Q: The target is a YdhG-like domain-containing protein: MDEQIQGVFDQFPKSVKEHLLQVRTLIFSVAEEHQLGSVEETLKWGQPSYMVKTGSTVRLGFDANDPQTYCVYFHCQTTLVETFRELYGDEMEYQGNRAIVFRIDKPLAEPQLRHCLYLALNYHKLKHLPLLGA

The starting antibody Fv, numbered sequentially along each chain, is: VH: QVQLVQSGAEVKKPGASVKVSCKAFGYTFTKYFQHWVRQAPGQGLEWVGWIFPKLGFTNYAQKFQGRVTMTRDTSISTAYMELSRLRSDDTAVYYCARMVIVTRSLDIWGQGTMVTVSS VL: DIQMTQSPSSVSASVGDRVTIACRASESVTTVLNWYQQRPGKAPQLLIYAASSLQSGVPSRFSGSGSGTDFTLTINSLQPEDFATYYCQQHLFKTSTFGGGTKLEIK

A: Every structure and outcome here is a computed prediction, and none comes from a measurement.

Q: The first trial is heavy I101→L + light L92→P. Heavy I101, in CDR-H3, rests against the target's L87 and Y88, and light L92, in CDR-L3, against its H34. What happens?

A: The variant ranks worse, so the start remains the parent sequence, the one that swaps are made on and compared with. It cannot be placed reliably on the target, which leaves its contacts unknown. Leucine branches differently from isoleucine and proline restricts a loop's backbone, so either swap could be responsible.

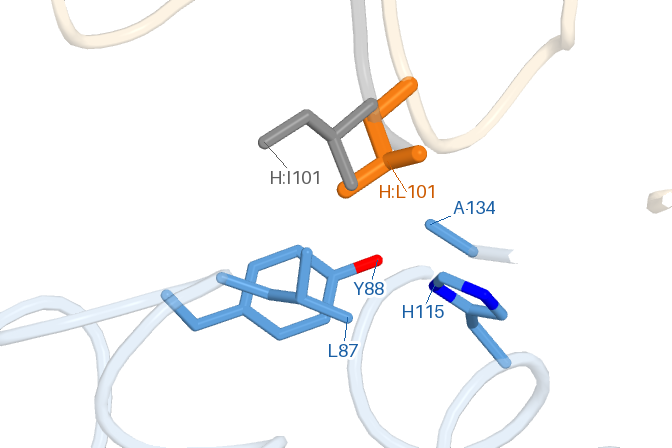
Heavy I101→L near target L87, Y88, H115 and A134, with the old side chain in gray, the new one in orange and target residues in blue. Only one of the repeated predictions is pictured each time, with dashes for its possible hydrogen bonds; the text goes by what most predictions agree on, which may be fewer bonds.

Q: What about heavy I101→Q alone, at that same contact with target L87 and Y88?

A: The modelled interaction gets far weaker, and isoleucine stays. Again there is no dependable structure, but a polar amide is probably a poor partner for a leucine and an aromatic ring.

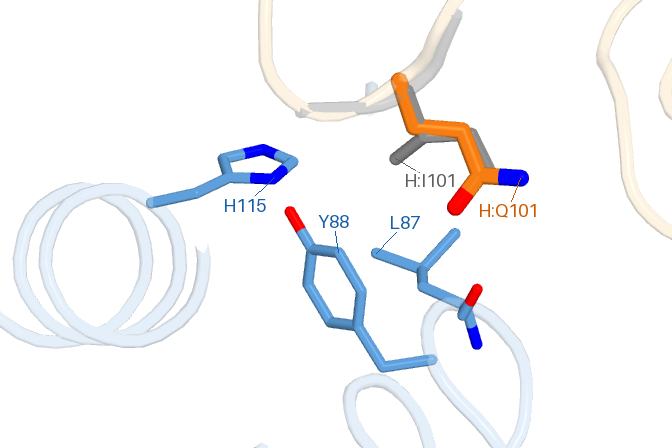
Heavy I101→Q, with the variant overlaid on the earlier design's pose, beside target L87, Y88 and H115.

Q: Heavy R104, also in CDR-H3, only grazes the target's H115, Y118 and A134. How does heavy R104→E fare?

A: It ranks far worse and is dropped. Its position on the target is uncertain, and such faint original contacts do not explain so large a loss. The charge reversal may be unfavorable here, or the arginine may help shape the loop.

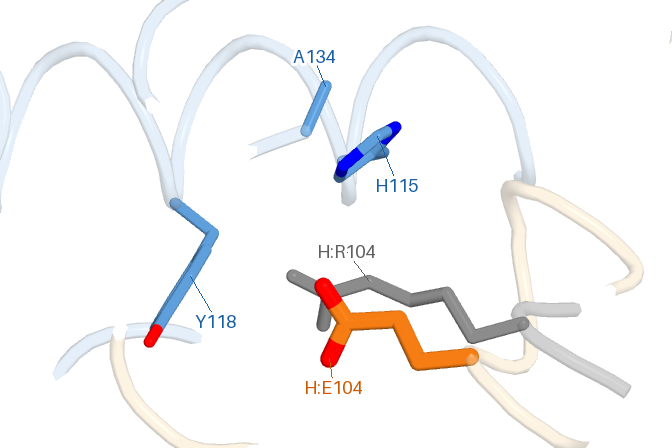
Heavy R104→E beside target H115, Y118 and A134.

Q: In CDR-H2, heavy F52 lies against target L131. What does heavy F52→Y do?

A: The modelled interaction gets stronger, and heavy Y52 enters the parent sequence. The ring still meets target L131, and now also touches target E86 and hydrogen bonds to it. Elsewhere, heavy K54 settles against target E86, and light S28 gains a hydrogen bond to the backbone of target E33. The likely advantage is a hydroxyl that reaches a polar partner while the ring keeps its nonpolar contact.

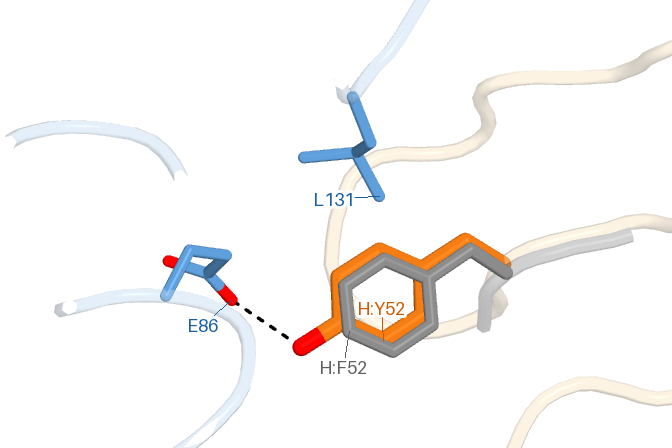
Heavy F52→Y with target E86 and L131.

Q: And heavy Y52→T, replacing the ring that meets target E86 and L131?

A: That ranks far worse, so tyrosine is kept. No trustworthy arrangement of the complex emerges. Threonine has a hydroxyl too, but is presumably too short to span those two target residues.

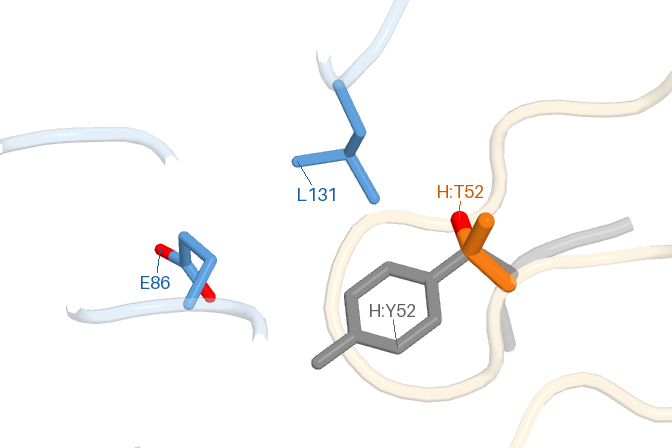
Heavy Y52→T with target E86 and L131.

Q: Light T30, in CDR-L1, sits against the target's E33 and H34. What comes of light T30→G?

A: It ranks better and is carried forward. Glycine makes only marginal contact with either residue, so the contacts do not explain the gain. Perhaps threonine crowds the target's helix, or glycine lets the loop take a more comfortable shape.

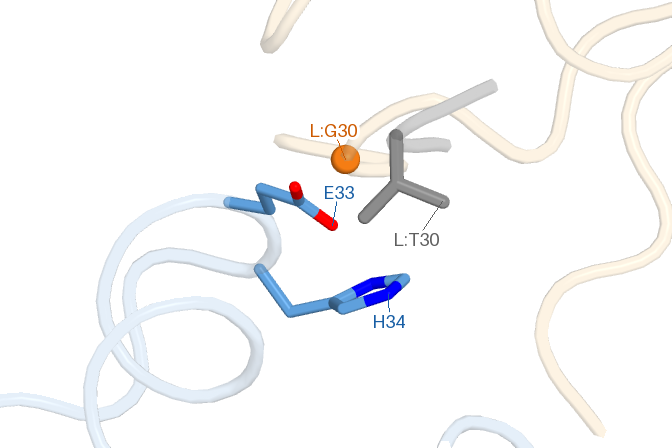
Light T30→G next to target E33 and H34.

Q: How does heavy I101→P do, where isoleucine leans on target L87 and Y88?

A: The modelled interaction gets weaker, and the parent sequence is unchanged. Proline just brushes target Y88 and H115 and no longer reaches target L87. Its compact ring probably leaves much of the patch uncovered.

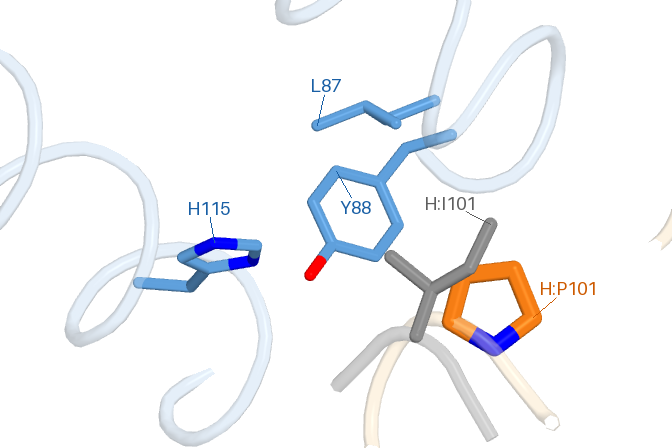
Heavy I101→P among target L87, Y88 and H115.

Q: Heavy I101→R puts a long, charged side chain at the contact with target L87 and Y88. What is the result?

A: It ranks far worse and is not kept. Arginine touches target L87 and hydrogen bonds to the backbone of target E86 and L87, while light F93 picks up target N122. But the contact with target Y88 goes, heavy V102 loses target Q112, and light K94 loses its backbone hydrogen bond with target G133. The new bonds apparently cannot repay the cost of a charge on a nonpolar patch and the disturbance around it.

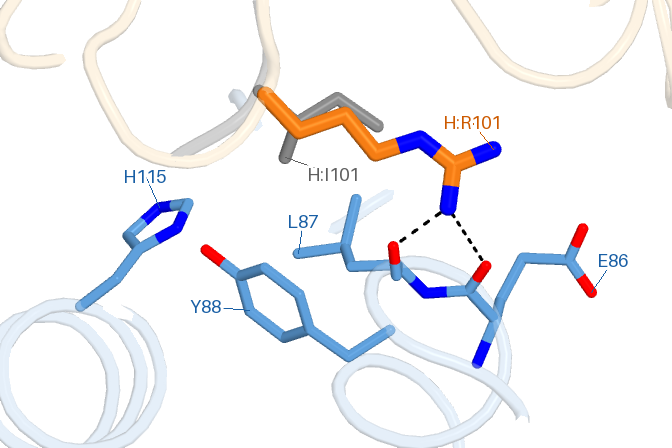
Heavy I101→R among target E86, L87, Y88 and H115.

Q: Heavy L55, in CDR-H2, touches target E86. What about heavy L55→H?

A: The modelled interaction gets weaker, so leucine stays. Histidine keeps that contact and adds a hydrogen bond to target E86, and light S28 comes against target H34. These gains do not account for the result. One possibility is that target E86, already paired with heavy Y52 and heavy K54, offers too little to offset drawing histidine out of water.

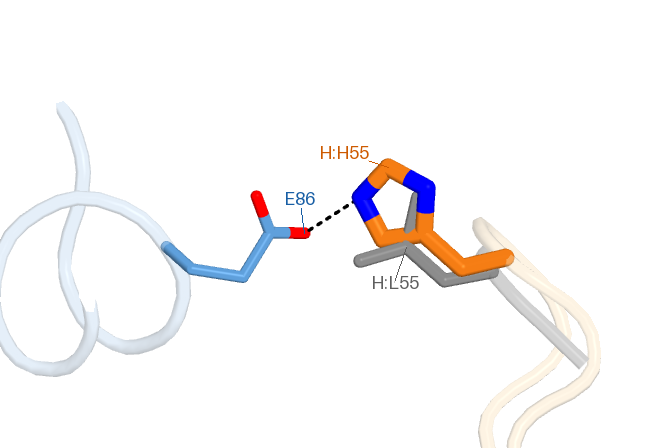
Heavy L55→H beside target E86.

Q: In the same loop, heavy F57 covers the target's P130 and L131. How does heavy F57→T compare?

A: It ranks worse than the parent sequence and is set aside. Threonine retains target P130 but loses target L131, and the backbone hydrogen bond between light K94 and target G133 disappears. A small, partly polar side chain seems to cover this nonpolar loop less well.

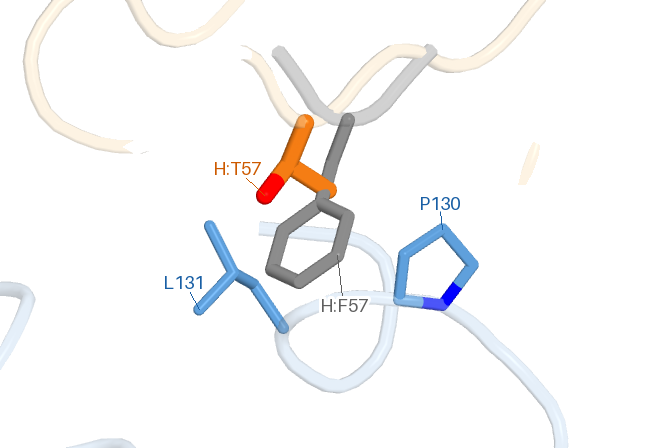
Heavy F57→T with target P130 and L131.

Q: What does heavy I101→S do, in place of the isoleucine on target L87 and Y88?

A: The variant ranks worse, and isoleucine remains. Serine only skims target L87, Y88 and H115, and light K94 again loses its bond to target G133. As with proline, too little nonpolar bulk is the likely problem, though both cost less than the longer, polar glutamine and arginine.

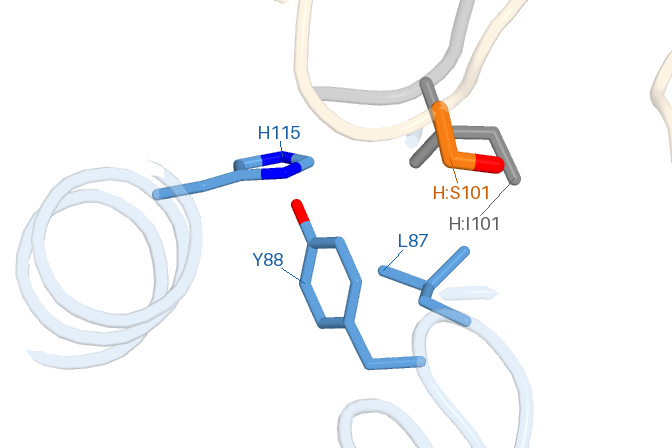
Heavy I101→S among target L87, Y88 and H115.

Q: The next trial is heavy V102→P + light F93→Y. Heavy V102, in CDR-H3, contacts the target's Y88, P111 and Q112, and light F93, in CDR-L3, its L126. How does the pair do?

A: The modelled interaction gets stronger, and both swaps join the parent sequence. Heavy P102 keeps target Y88 and P111 and trades target Q112 for H115. Light Y93 lies along target K125 as well as L126. Proline may steady its loop, and tyrosine may suit a partly polar surface, but neither swap appears alone, so the credit cannot be assigned.

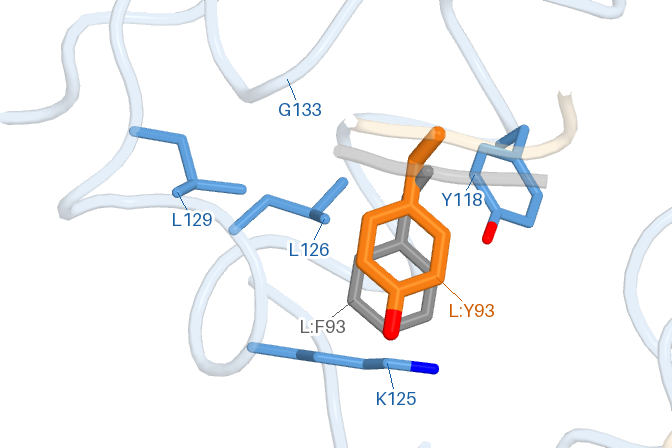
Light F93→Y with target Y118, K125, L126, L129 and G133.

Q: Light K94, in CDR-L3, rests on target L129 and shares a backbone-to-backbone hydrogen bond with target G133. What follows from light K94→G?

A: This ranks better and becomes the parent sequence. Glycine hardly meets either residue, and that hydrogen bond is gone. Elsewhere, heavy W50 gains contact with target P130 and G133, and heavy I101 with target H115. Heavy P102 loses target Y88, and light H91 loses a hydrogen bond to the backbone of target A134. Removing the lysine may let the interface settle into a better overall fit.

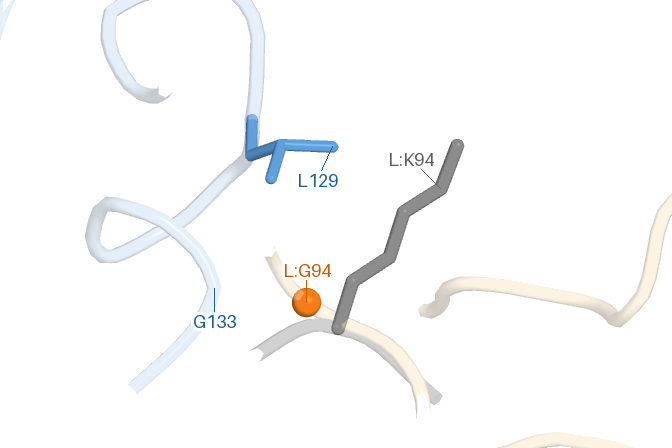
Light K94→G beside target L129 and G133.

Q: And heavy F57→V, where the phenylalanine ring lies over target P130 and L131?

A: The ranking is essentially unchanged, and the parent sequence keeps phenylalanine. Valine touches both target residues. Since the similarly sized threonine ranks worse, though on an earlier parent sequence, nonpolar character seems to matter more here than an aromatic ring.

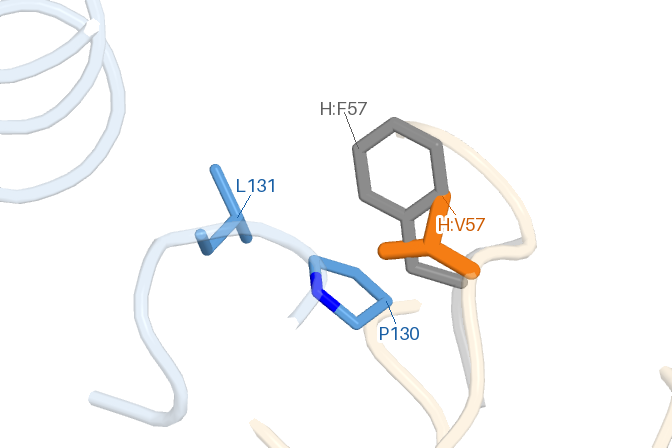
Heavy F57→V with target P130 and L131.

Q: Which design ranks best overall?

A: It carries heavy F52→Y + heavy V102→P + light T30→G + light F93→Y + light K94→G. It ranks far better than the start, and its interface is predicted with confidence. Its sequence is: VH: QVQLVQSGAEVKKPGASVKVSCKAFGYTFTKYFQHWVRQAPGQGLEWVGWIYPKLGFTNYAQKFQGRVTMTRDTSISTAYMELSRLRSDDTAVYYCARMVIPTRSLDIWGQGTMVTVSS VL: DIQMTQSPSSVSASVGDRVTIACRASESVGTVLNWYQQRPGKAPQLLIYAASSLQSGVPSRFSGSGSGTDFTLTINSLQPEDFATYYCQQHLYGTSTFGGGTKLEIK

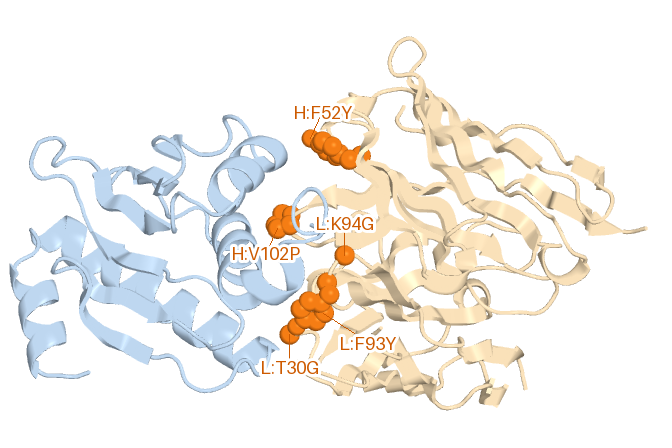
The whole final complex, with the target in pale blue, the binder in pale orange and the side chains that differ from the start as orange spheres.

Q: What does this target want from a binder?

A: The predictions favor nonpolar cover on two patches. On the target's helices, heavy I101 meets L87, Y88 and H115, and heavy P102 meets P111 and H115. The target's loop from P130 to A134 is covered by heavy F33, heavy W50 and heavy F57, with valine serving about as well at heavy 57.

Around these patches, they favor well-placed polar groups. Tyrosine at heavy 52 bridges target L131 and E86, while heavy K54 forms a salt bridge with that glutamate and heavy L55 rests against it. Heavy R104 lies on target H115 and A134. In the best design, light Y93 covers target K125 and L126 and hydrogen bonds to target N122 and, through its own backbone, to target Y118, though its benefit is seen only together with heavy P102. At light 30 and light 94, glycine is preferred to the original side chains.

The predictions argue against small, polar or charged residues at heavy 101, threonine at heavy 52 or 57, histidine at heavy 55 and glutamate at heavy 104. An added hydrogen bond is not enough on its own: it is favored at heavy 52, where the nonpolar ring stays in place, but not where a polar side chain replaces leucine or isoleucine.